Scientist: The target is an anti-sigma factor antagonist from an unclassified Acidobacteriota bacterium, and the binder is a 125-residue nanobody.

Target sequence: MKIDVRVRGGVQILDVEGKITIGRGDVALREAVQQQLAGGATRLLINLKDVSTIDSSGVGELVSAYTTVTNRGGKLKLVNLPPKVNDILQITQLITVFETFNDEEEAIGSF

Starting nanobody: QVQLVETGGGLVQAGGSLRLSCAASGRTSSRDIMAWFRQAPGTEREFVALIWWVGLPQYADSVKGRFVISRDNDKNMAYLQMNSLKSEDTAIYYCGALGLFSFLHPQKPEYYDYWGQGTQVTVSS

Folding the sequences together gives this model.
């Protein structure tokens, strides 16, 4: 799994590519978010466009990231949910927790 | 081996409050979901509330705004504060725990790994 960071309009955008699954994928996501928070970021946008799948461990990392950012007074949002990821967030009822977008400019403007 | 023990059930008048507690013992994952389900006679066990290990709660629509779930990870406890109780809330309340590898269906009782014995809540009119 690969994560690249972009900064636009004071928003840290994490471009995630591959599988957010137990082992390397979930750890990589956790570490990337922690690095942004350690650097003082308070506005995080996770771009899921190139995510092929997510398992229960990956969902747990998304929940942990959301809660950590929120507890520090920041905001974490999602953009470009693939159908499989969207279905999993529906099944877990987490779609009502996360603020999600289909357009990066719209997401950035919402912060 | 995880064991769950519910306490705090009893008889209360409509409009009243109760606080349920669930004590977990044994080996638990640092990443579990703790939840409350309930079962009235002649019905299936239904979801009430759950709380993720990081403190994120989710509620059934029927209890939202009236019940508050919380947890204390240092004590391995989960709590359900039940306010504005109605006769429809009468049931046996079960505490459940759901491990990381099973939690894609956290509101469905068939996916829970561990259950307590239950505690009766009776709401009189």
């Amino acid at each position: 799994m690969k994560i690249d960071v972009r900064v636009r309009g004071g928003v840290q955008i994490l471009d995630v590519e591959g599988k957010i699954t137990i082992g390397r994928g979930d750890v990589a996501l956790r570490e990337a978010v922690q690095q942004q928070l350690a650097g003082g970021a308070t506005r995080l946008l996770i771009n899921l466009k190139d995510v092929s799948t997510i398992d229960s461990s990956g969902v747990g990392e998304l929940v942990s990231a959301y809660t950590t950012v929120t507890n520090r007074g920041g905001k974490l949002k999602l953009v470009n949910l693939p159908p499989k990821v969207n279905d999993i967030l529906q099944i877990t009822q987490l779609i009502t927790v996360f603020e999600t977008f289909n357009d990066e400019e719209e997401a950035i403007g919402s912060f | 081996q995880v064991q769950l023990v519910e306490t705090g059930g009893g008889l209360v008048q409509a409009g009243g409050s109760l606080r349920l507690s669930c004590a977990a013992s044994g080996r638990t994952s640092s990443r579990d979901i703790m939840a409350w389900f309930r079962q009235a006679p002649g019905t299936e066990r239904e979801f009430v509330a759950l709380i993720w290990w990081v403190g994120l709660p989710q509620y059934a629509d029927s209890v939202k705004g009236r019940f508050v779930i919380s947890r204390d990870n240092d004590k391995n406890m989960a709590y359900l504060q039940m306010n504005s109780l109605k006769s429809e809330d009468t049931a046996i309340y079960y505490c459940g725990a759901l491990g990381l590898f099973s939690f894609l269906h956290p509101q469905k009782p068939e996916y829970y790994d561990y259950w307590g014995q239950g505690t009766q809540v009776t709401v009189s009119s």

Where is the site?

Colleague: It is mostly helical, covering target residues from Ser56 to Thr67 and Ile88 to Val97, plus Ile22 in a loop. Numbering is sequential along each chain, not by an antibody scheme. All structures and effects on binding are computed rather than measured.

Scientist: Each candidate mutates the reference, the best nanobody so far. Does Trp52 to Tyr, in CDR2, lose affinity?

Colleague: Yes, predicted affinity falls. Trp52 rests against target Val63 and Leu94, while the tyrosine candidate has no reliable pose. The smaller ring may cover that hydrophobic patch poorly.

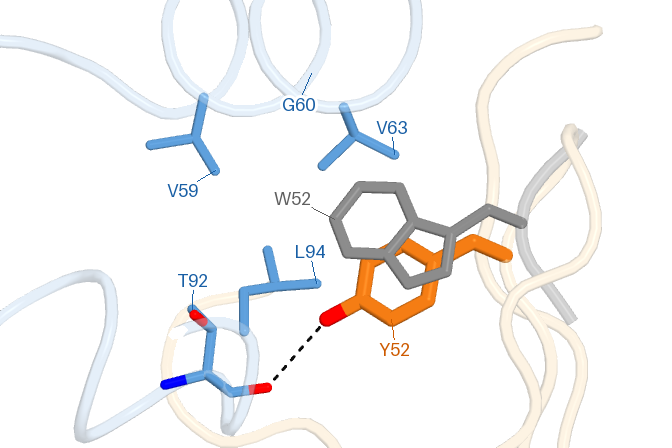
Trp52 to Tyr near target Val63 and Leu94, with the old side chain gray, the new one orange and target residues blue. These views use one predicted model apiece and draw its polar contacts as dashes; the text counts only contacts that most of the models share.

Scientist: After Phe103 to Ile, in CDR3, does the binder attach better?

Colleague: Yes, it is predicted to, and this becomes the reference. Phenylalanine touches target Ser56, Val59 and Gly60. Isoleucine keeps only Ser56, but binder Leu104 now reaches Val59, so less bulk may let the loop settle.

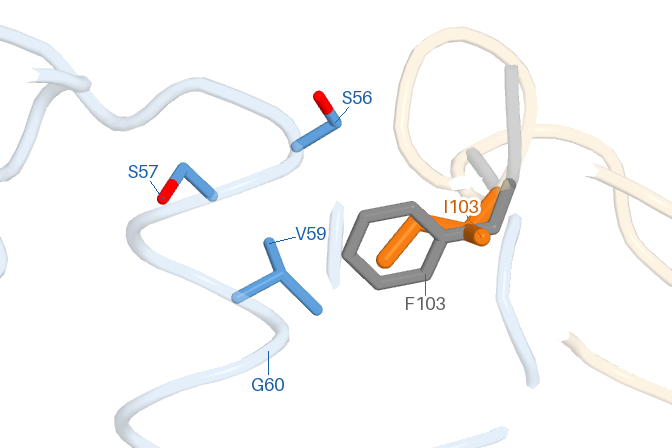
Phe103 to Ile near target Ser56, Val59 and Gly60.

Scientist: With Gln58 to Ser, in CDR2, does it bind less or more avidly?

Colleague: Less avidly, in the model. Glutamine hydrogen-bonds to the backbone of target Thr92 and Gln93; serine, probably too short, bonds only to Gln93. Binder Gln107 gains a bond to Gln93, but binder Leu56 loses target Val63.

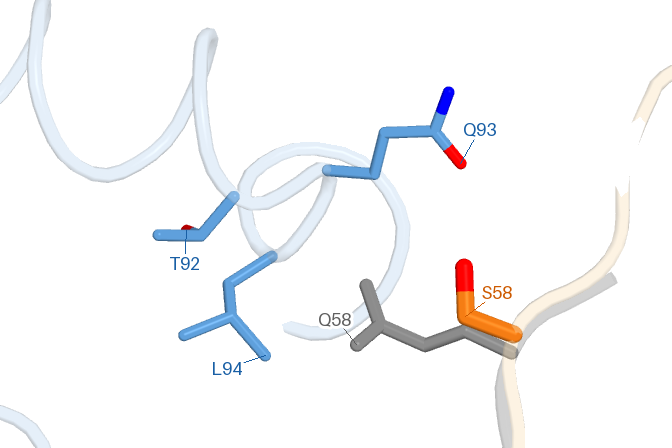
Gln58 to Ser near target Thr92 and Gln93.

Scientist: What is Pro106 to Leu, in CDR3, likely to do to binding?

Colleague: It is expected to diminish it. Both residues lie against target Thr92, so the contacts don't explain the loss.

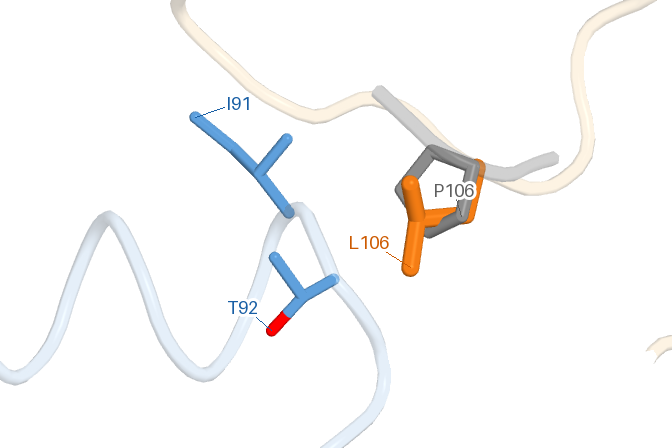
Pro106 to Leu near target Ile91 and Thr92.

Scientist: Does Gln58 to Trp disrupt association?

Colleague: Yes, modelled association weakens. The ring leans on target Gln93, which apparently cannot replace glutamine's hydrogen bonds to the target backbone.

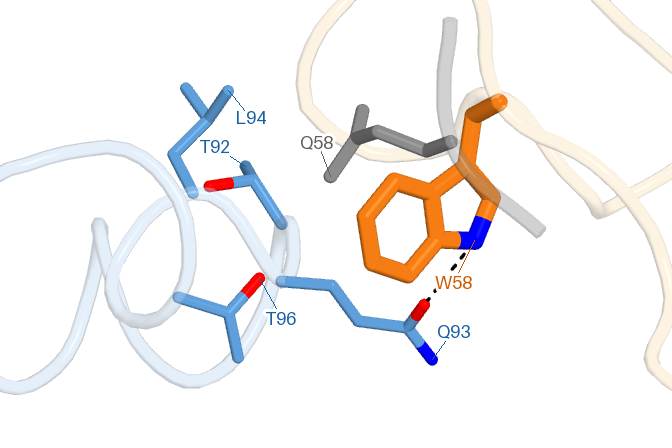
Gln58 to Trp near target Thr92 and Gln93.

Scientist: Does Arg31 to Asn, in CDR1, cost affinity?

Colleague: Yes, the predicted loss is large, and the pose becomes uncertain. Arg31 forms a salt bridge with target Glu61, despite the like charge of target Arg30 nearby. Short, neutral asparagine cannot supply that attraction, which may explain the loss.

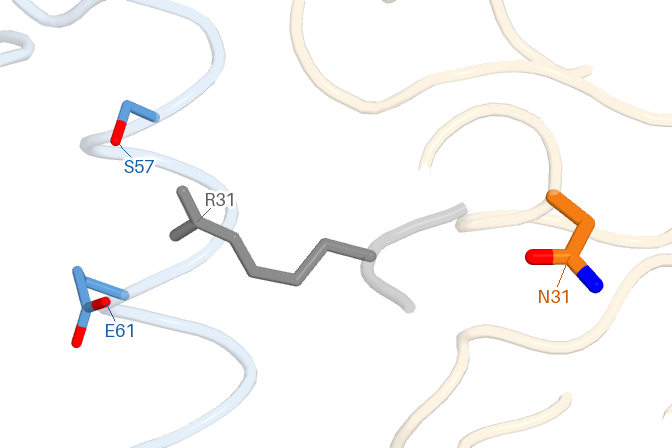
Arg31 to Asn, overlaid on the earlier pose, near target Ser57 and Glu61.

Scientist: Does Leu104 to Phe, in CDR3, make it attach better?

Colleague: No, it is predicted to attach less well. Leucine contacts target Ser56 and Val59. Phenylalanine reaches target Asp55, Ser56 and Ile88, leaving Val59 to binder Ile103. The ring may fit less comfortably despite its wider reach.

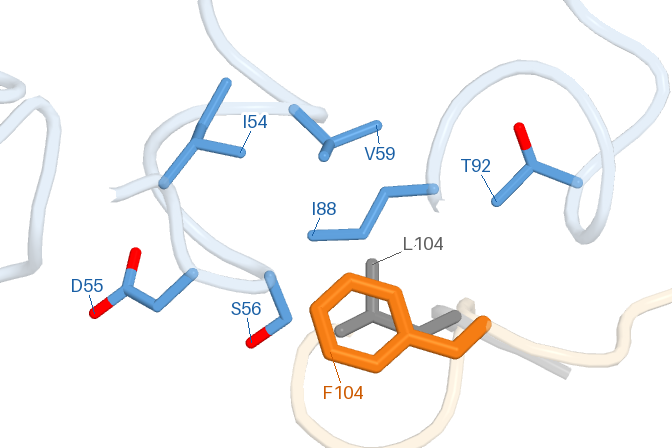
Leu104 to Phe near target Asp55, Ser56, Val59 and Ile88.

Scientist: Is binding less or more avid with Gln107 to Leu, in CDR3?

Colleague: More avid, by prediction, so the reference now carries Ile103 and Leu107. Both side chains lie against target Gln93, and binder Leu56 gains target Tyr66. Leucine may be easier to bury than a polar amide.

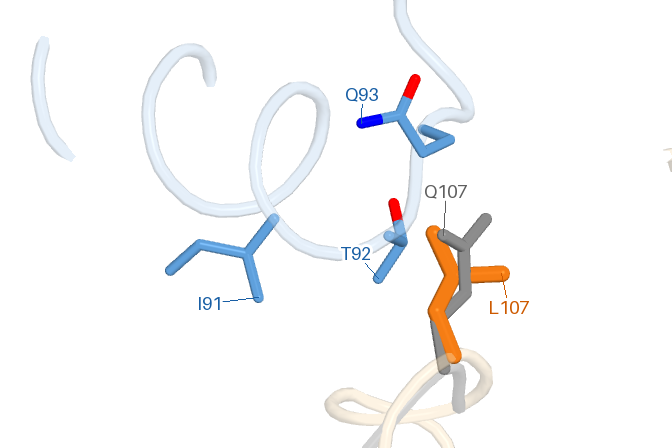
Gln107 to Leu near target Thr92 and Gln93.

Scientist: What should Leu100 to Asn, in CDR3, do to binding?

Colleague: It is expected to diminish it sharply. Leu100 touches target Ser57 and hydrogen-bonds through its backbone to target Ser56, which asparagine only grazes. Binder Phe101 takes over that bond, but binder Arg31, Leu56 and Ile103 all lose contacts, suggesting a wider disturbance.

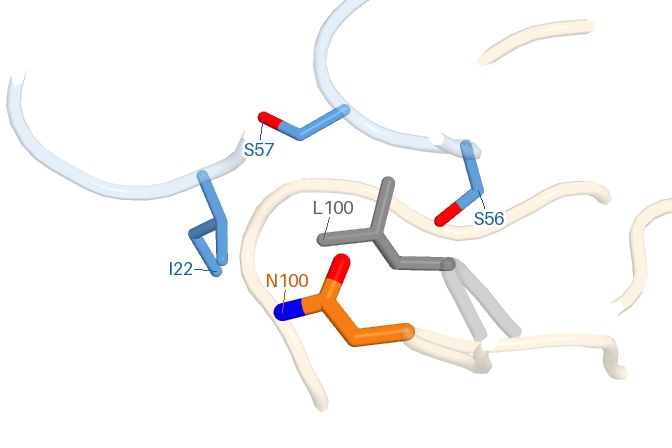
Leu100 to Asn near target Ser56 and Ser57.

Scientist: Does Leu104 to Arg disrupt association?

Colleague: Yes, severely in the model. Arginine leaves target Ser56 and Val59 and merely brushes Ile91 and Thr92, while binder Gln58 loses its bond to Thr92. Charge probably suits this largely nonpolar patch poorly, even though binder Trp52 and Ile103 find new contacts.

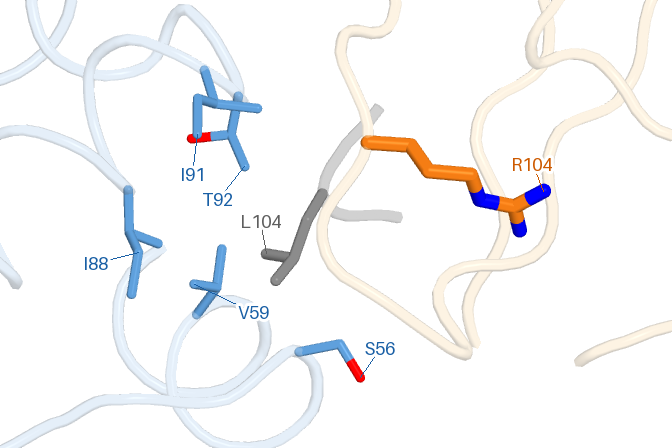
Leu104 to Arg near target Ser56, Val59, Ile91 and Thr92.

Scientist: Does Val54 to Thr, in CDR2, lose affinity?

Colleague: No, predicted affinity is about the same, and the reference keeps valine. Similarly shaped, both contact target Val63, Ser64 and Thr67. Threonine adds a hydrogen bond to Thr67, perhaps just repaying the cost of burying its hydroxyl.

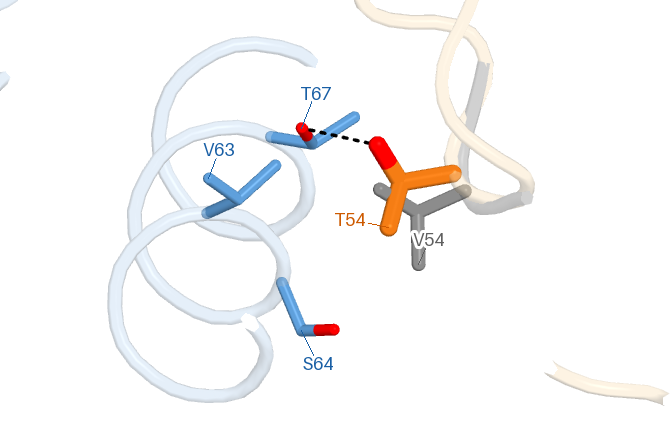
Val54 to Thr near target Val63, Ser64 and Thr67.

Scientist: After Trp53 to Arg, in CDR2, does it attach better?

Colleague: No, predicted attachment is far weaker. Tryptophan covers target Gly60, where the lack of a side chain plausibly leaves room for a flat ring. Arginine finds no lasting contact, and binder Arg31 loses its links to target Ser57 and Glu61.

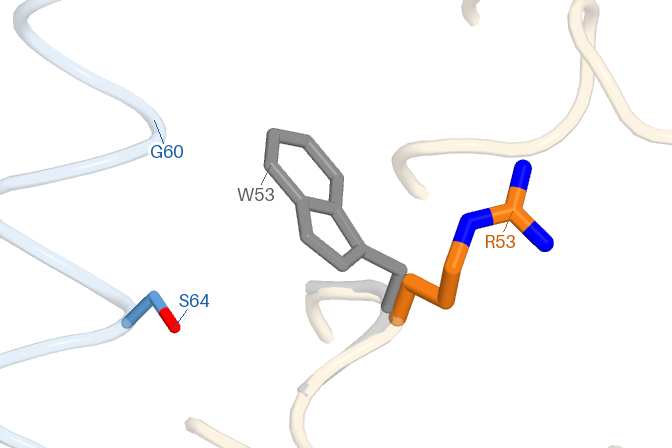
Trp53 to Arg near target Gly60 and Ser64.

Scientist: With Phe101 to Lys, in CDR3, does it bind less or more avidly?

Colleague: About equally, as computed, so phenylalanine stays. It only skims target Ile22 and Ser56 in this reference, and lysine makes no stable contact, so there seems little to lose.

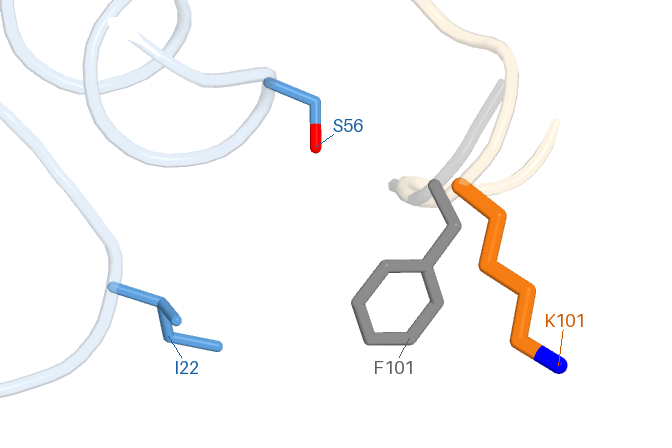
Phe101 to Lys near target Ile22 and Ser56.

Scientist: What is Pro106 to Leu likely to do in the current reference?

Colleague: It is expected to enhance binding, and Leu106 joins the reference. Either residue touches target Thr92, while binder Val54 loses target Val63 and binder Leu100 loses its bond to target Ser56, so the contacts don't explain the gain. The only difference from the earlier, unfavorable attempt is Leu107, suggesting that the effect depends on this neighbor.

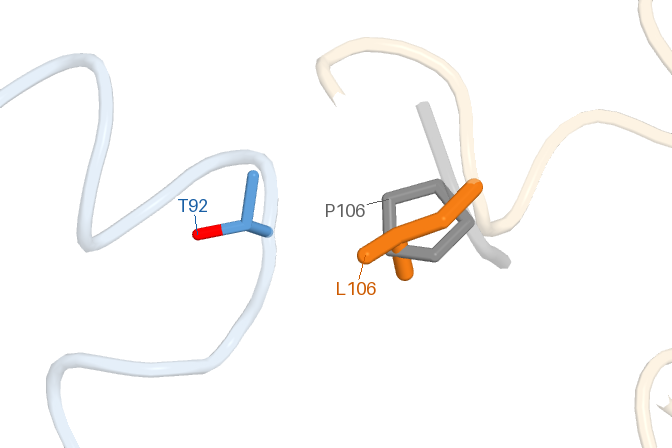
Pro106 to Leu beside target Thr92.

Scientist: Does Ile103 to Thr disrupt association?

Colleague: Yes, computed association weakens. Isoleucine now sits against target Ser56 and Val59, whereas threonine holds no steady contact, although nearby binder residues gain some. It is probably too small or too polar.

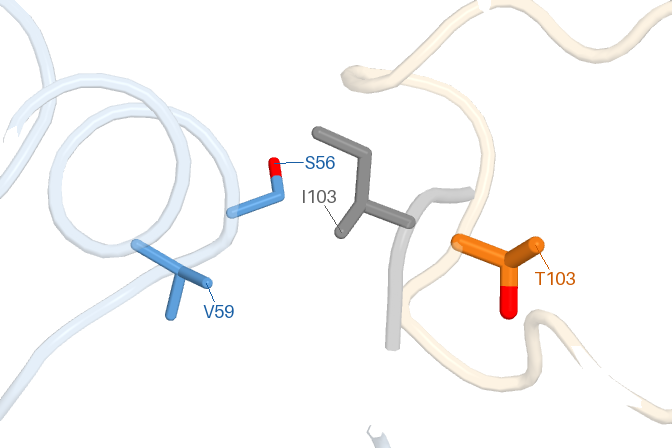
Ile103 to Thr near target Ser56 and Val59.

Scientist: Does Leu56 to Gly, in CDR2, lose affinity?

Colleague: Yes, predicted affinity drops steeply, and no dependable pose emerges. Leucine spans target Val63, Tyr66 and Val97. Glycine removes that hydrophobic side chain and may also loosen the loop.

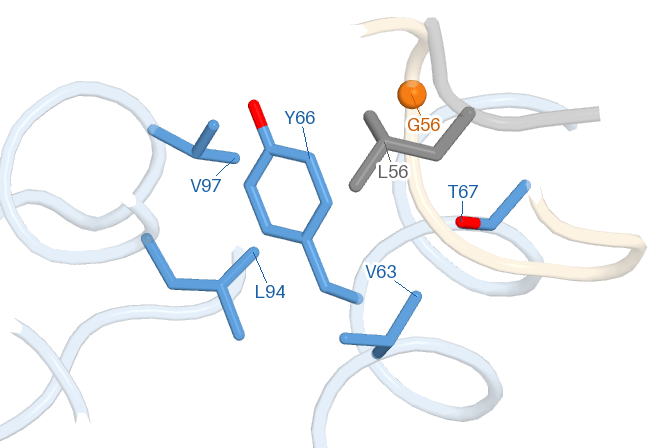
Leu56 to Gly, overlaid on the earlier pose, near target Val63, Tyr66 and Val97.

Scientist: Does Trp52 to Arg make it attach better?

Colleague: No, it is predicted to attach far less well and cannot be placed with confidence. Target Val63 and Leu94 presumably suit a broad ring much better than a charge.

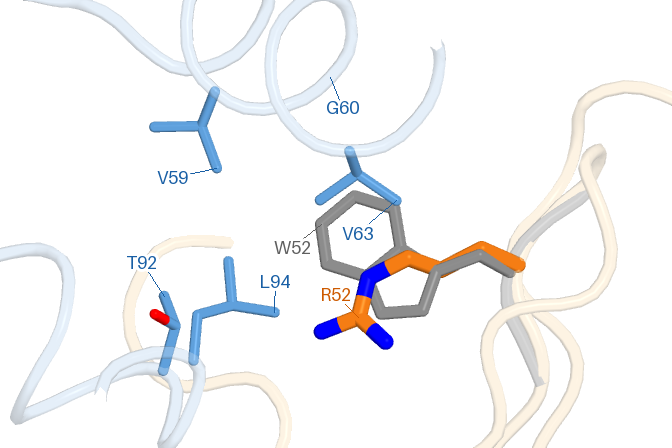
Trp52 to Arg, overlaid on the earlier pose, near target Val63 and Leu94.

Scientist: Is binding less or more avid with Val54 to Gln?

Colleague: More avid, in the model, and Gln54 enters the reference. It keeps valine's contacts with target Ser64 and Thr67, regains Val63, and hydrogen-bonds to Ser64 and the backbone of target Gly60. Its longer polar reach seems to outweigh the loss of binder Arg31's salt bridge to target Glu61.

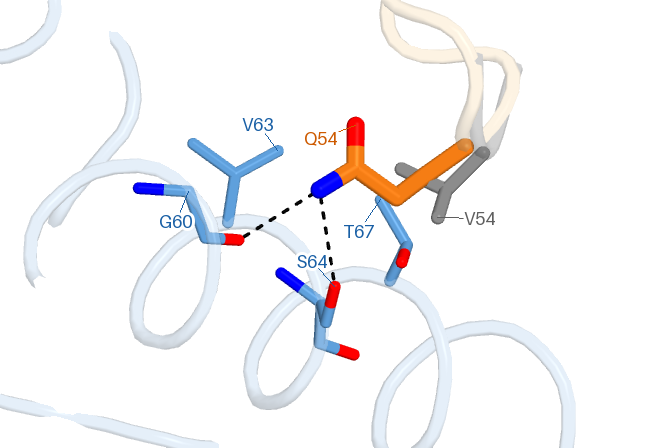
Val54 to Gln near target Gly60, Val63, Ser64 and Thr67.

Scientist: What is Phe101 to Trp likely to do?

Colleague: Little change in binding is predicted, so the reference stands. Both rings touch target Ile22. Tryptophan adds target Ser56, and binder Leu100 regains its backbone bond there, without evident benefit.

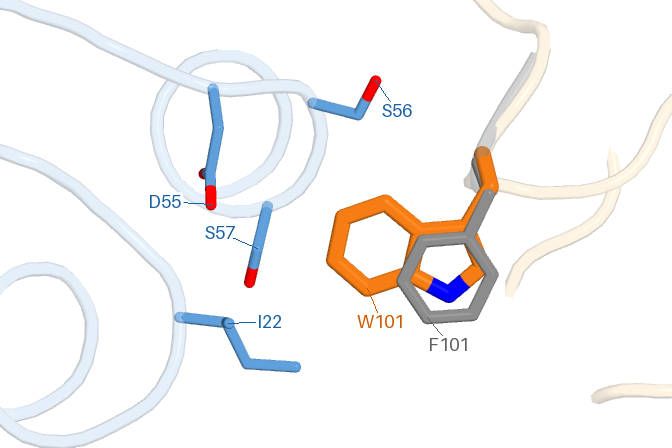
Phe101 to Trp near target Ile22 and Ser56.

Scientist: Which design is best overall?

Colleague: The one combining Val54 to Gln, Phe103 to Ile, Pro106 to Leu and Gln107 to Leu. It is predicted to bind far better than the start, with a confidently modelled interface.

Final sequence: QVQLVETGGGLVQAGGSLRLSCAASGRTSSRDIMAWFRQAPGTEREFVALIWWQGLPQYADSVKGRFVISRDNDKNMAYLQMNSLKSEDTAIYYCGALGLFSILHLLKPEYYDYWGQGTQVTVSS

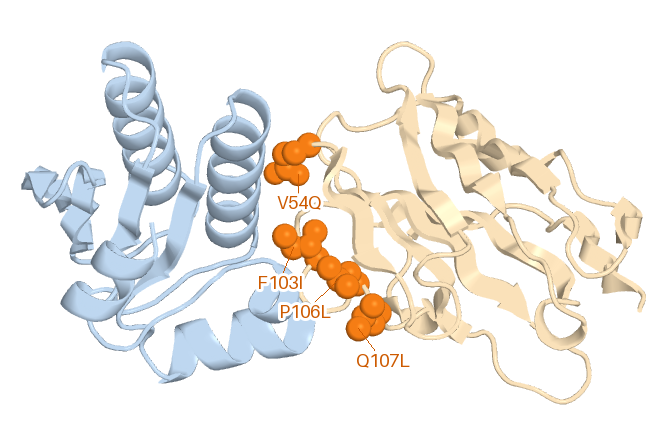
The final complex, with the target pale blue, the binder pale orange and side chains that differ from the start as orange spheres.

Scientist: What does this target want from a binder?

Colleague: In CDR2, the predictions favor large hydrophobic side chains: Trp52 against target Val63 and Leu94, Trp53 over target Gly60, and Leu56 against target Val63 and Val97. They also favor glutamines at binder positions 54 and 58, long enough to hydrogen-bond to the target backbone.

In CDR3 they favor aliphatic residues: Ile103 against target Ser56 and Val59, Leu107 against target Gln93, and Leu106 against target Thr92, provided Leu107 is present. Binder position 101 tolerates both lysine and tryptophan.

They argue against arginine at binder positions 52, 53 and 104, phenylalanine at 103 and 104, shrinking 52 or 56, and small polar residues at 100 and 103. They also favor keeping binder Arg31, Leu100 and Leu104: these are not among the final design's main contacts, yet every replacement tried lowers predicted binding.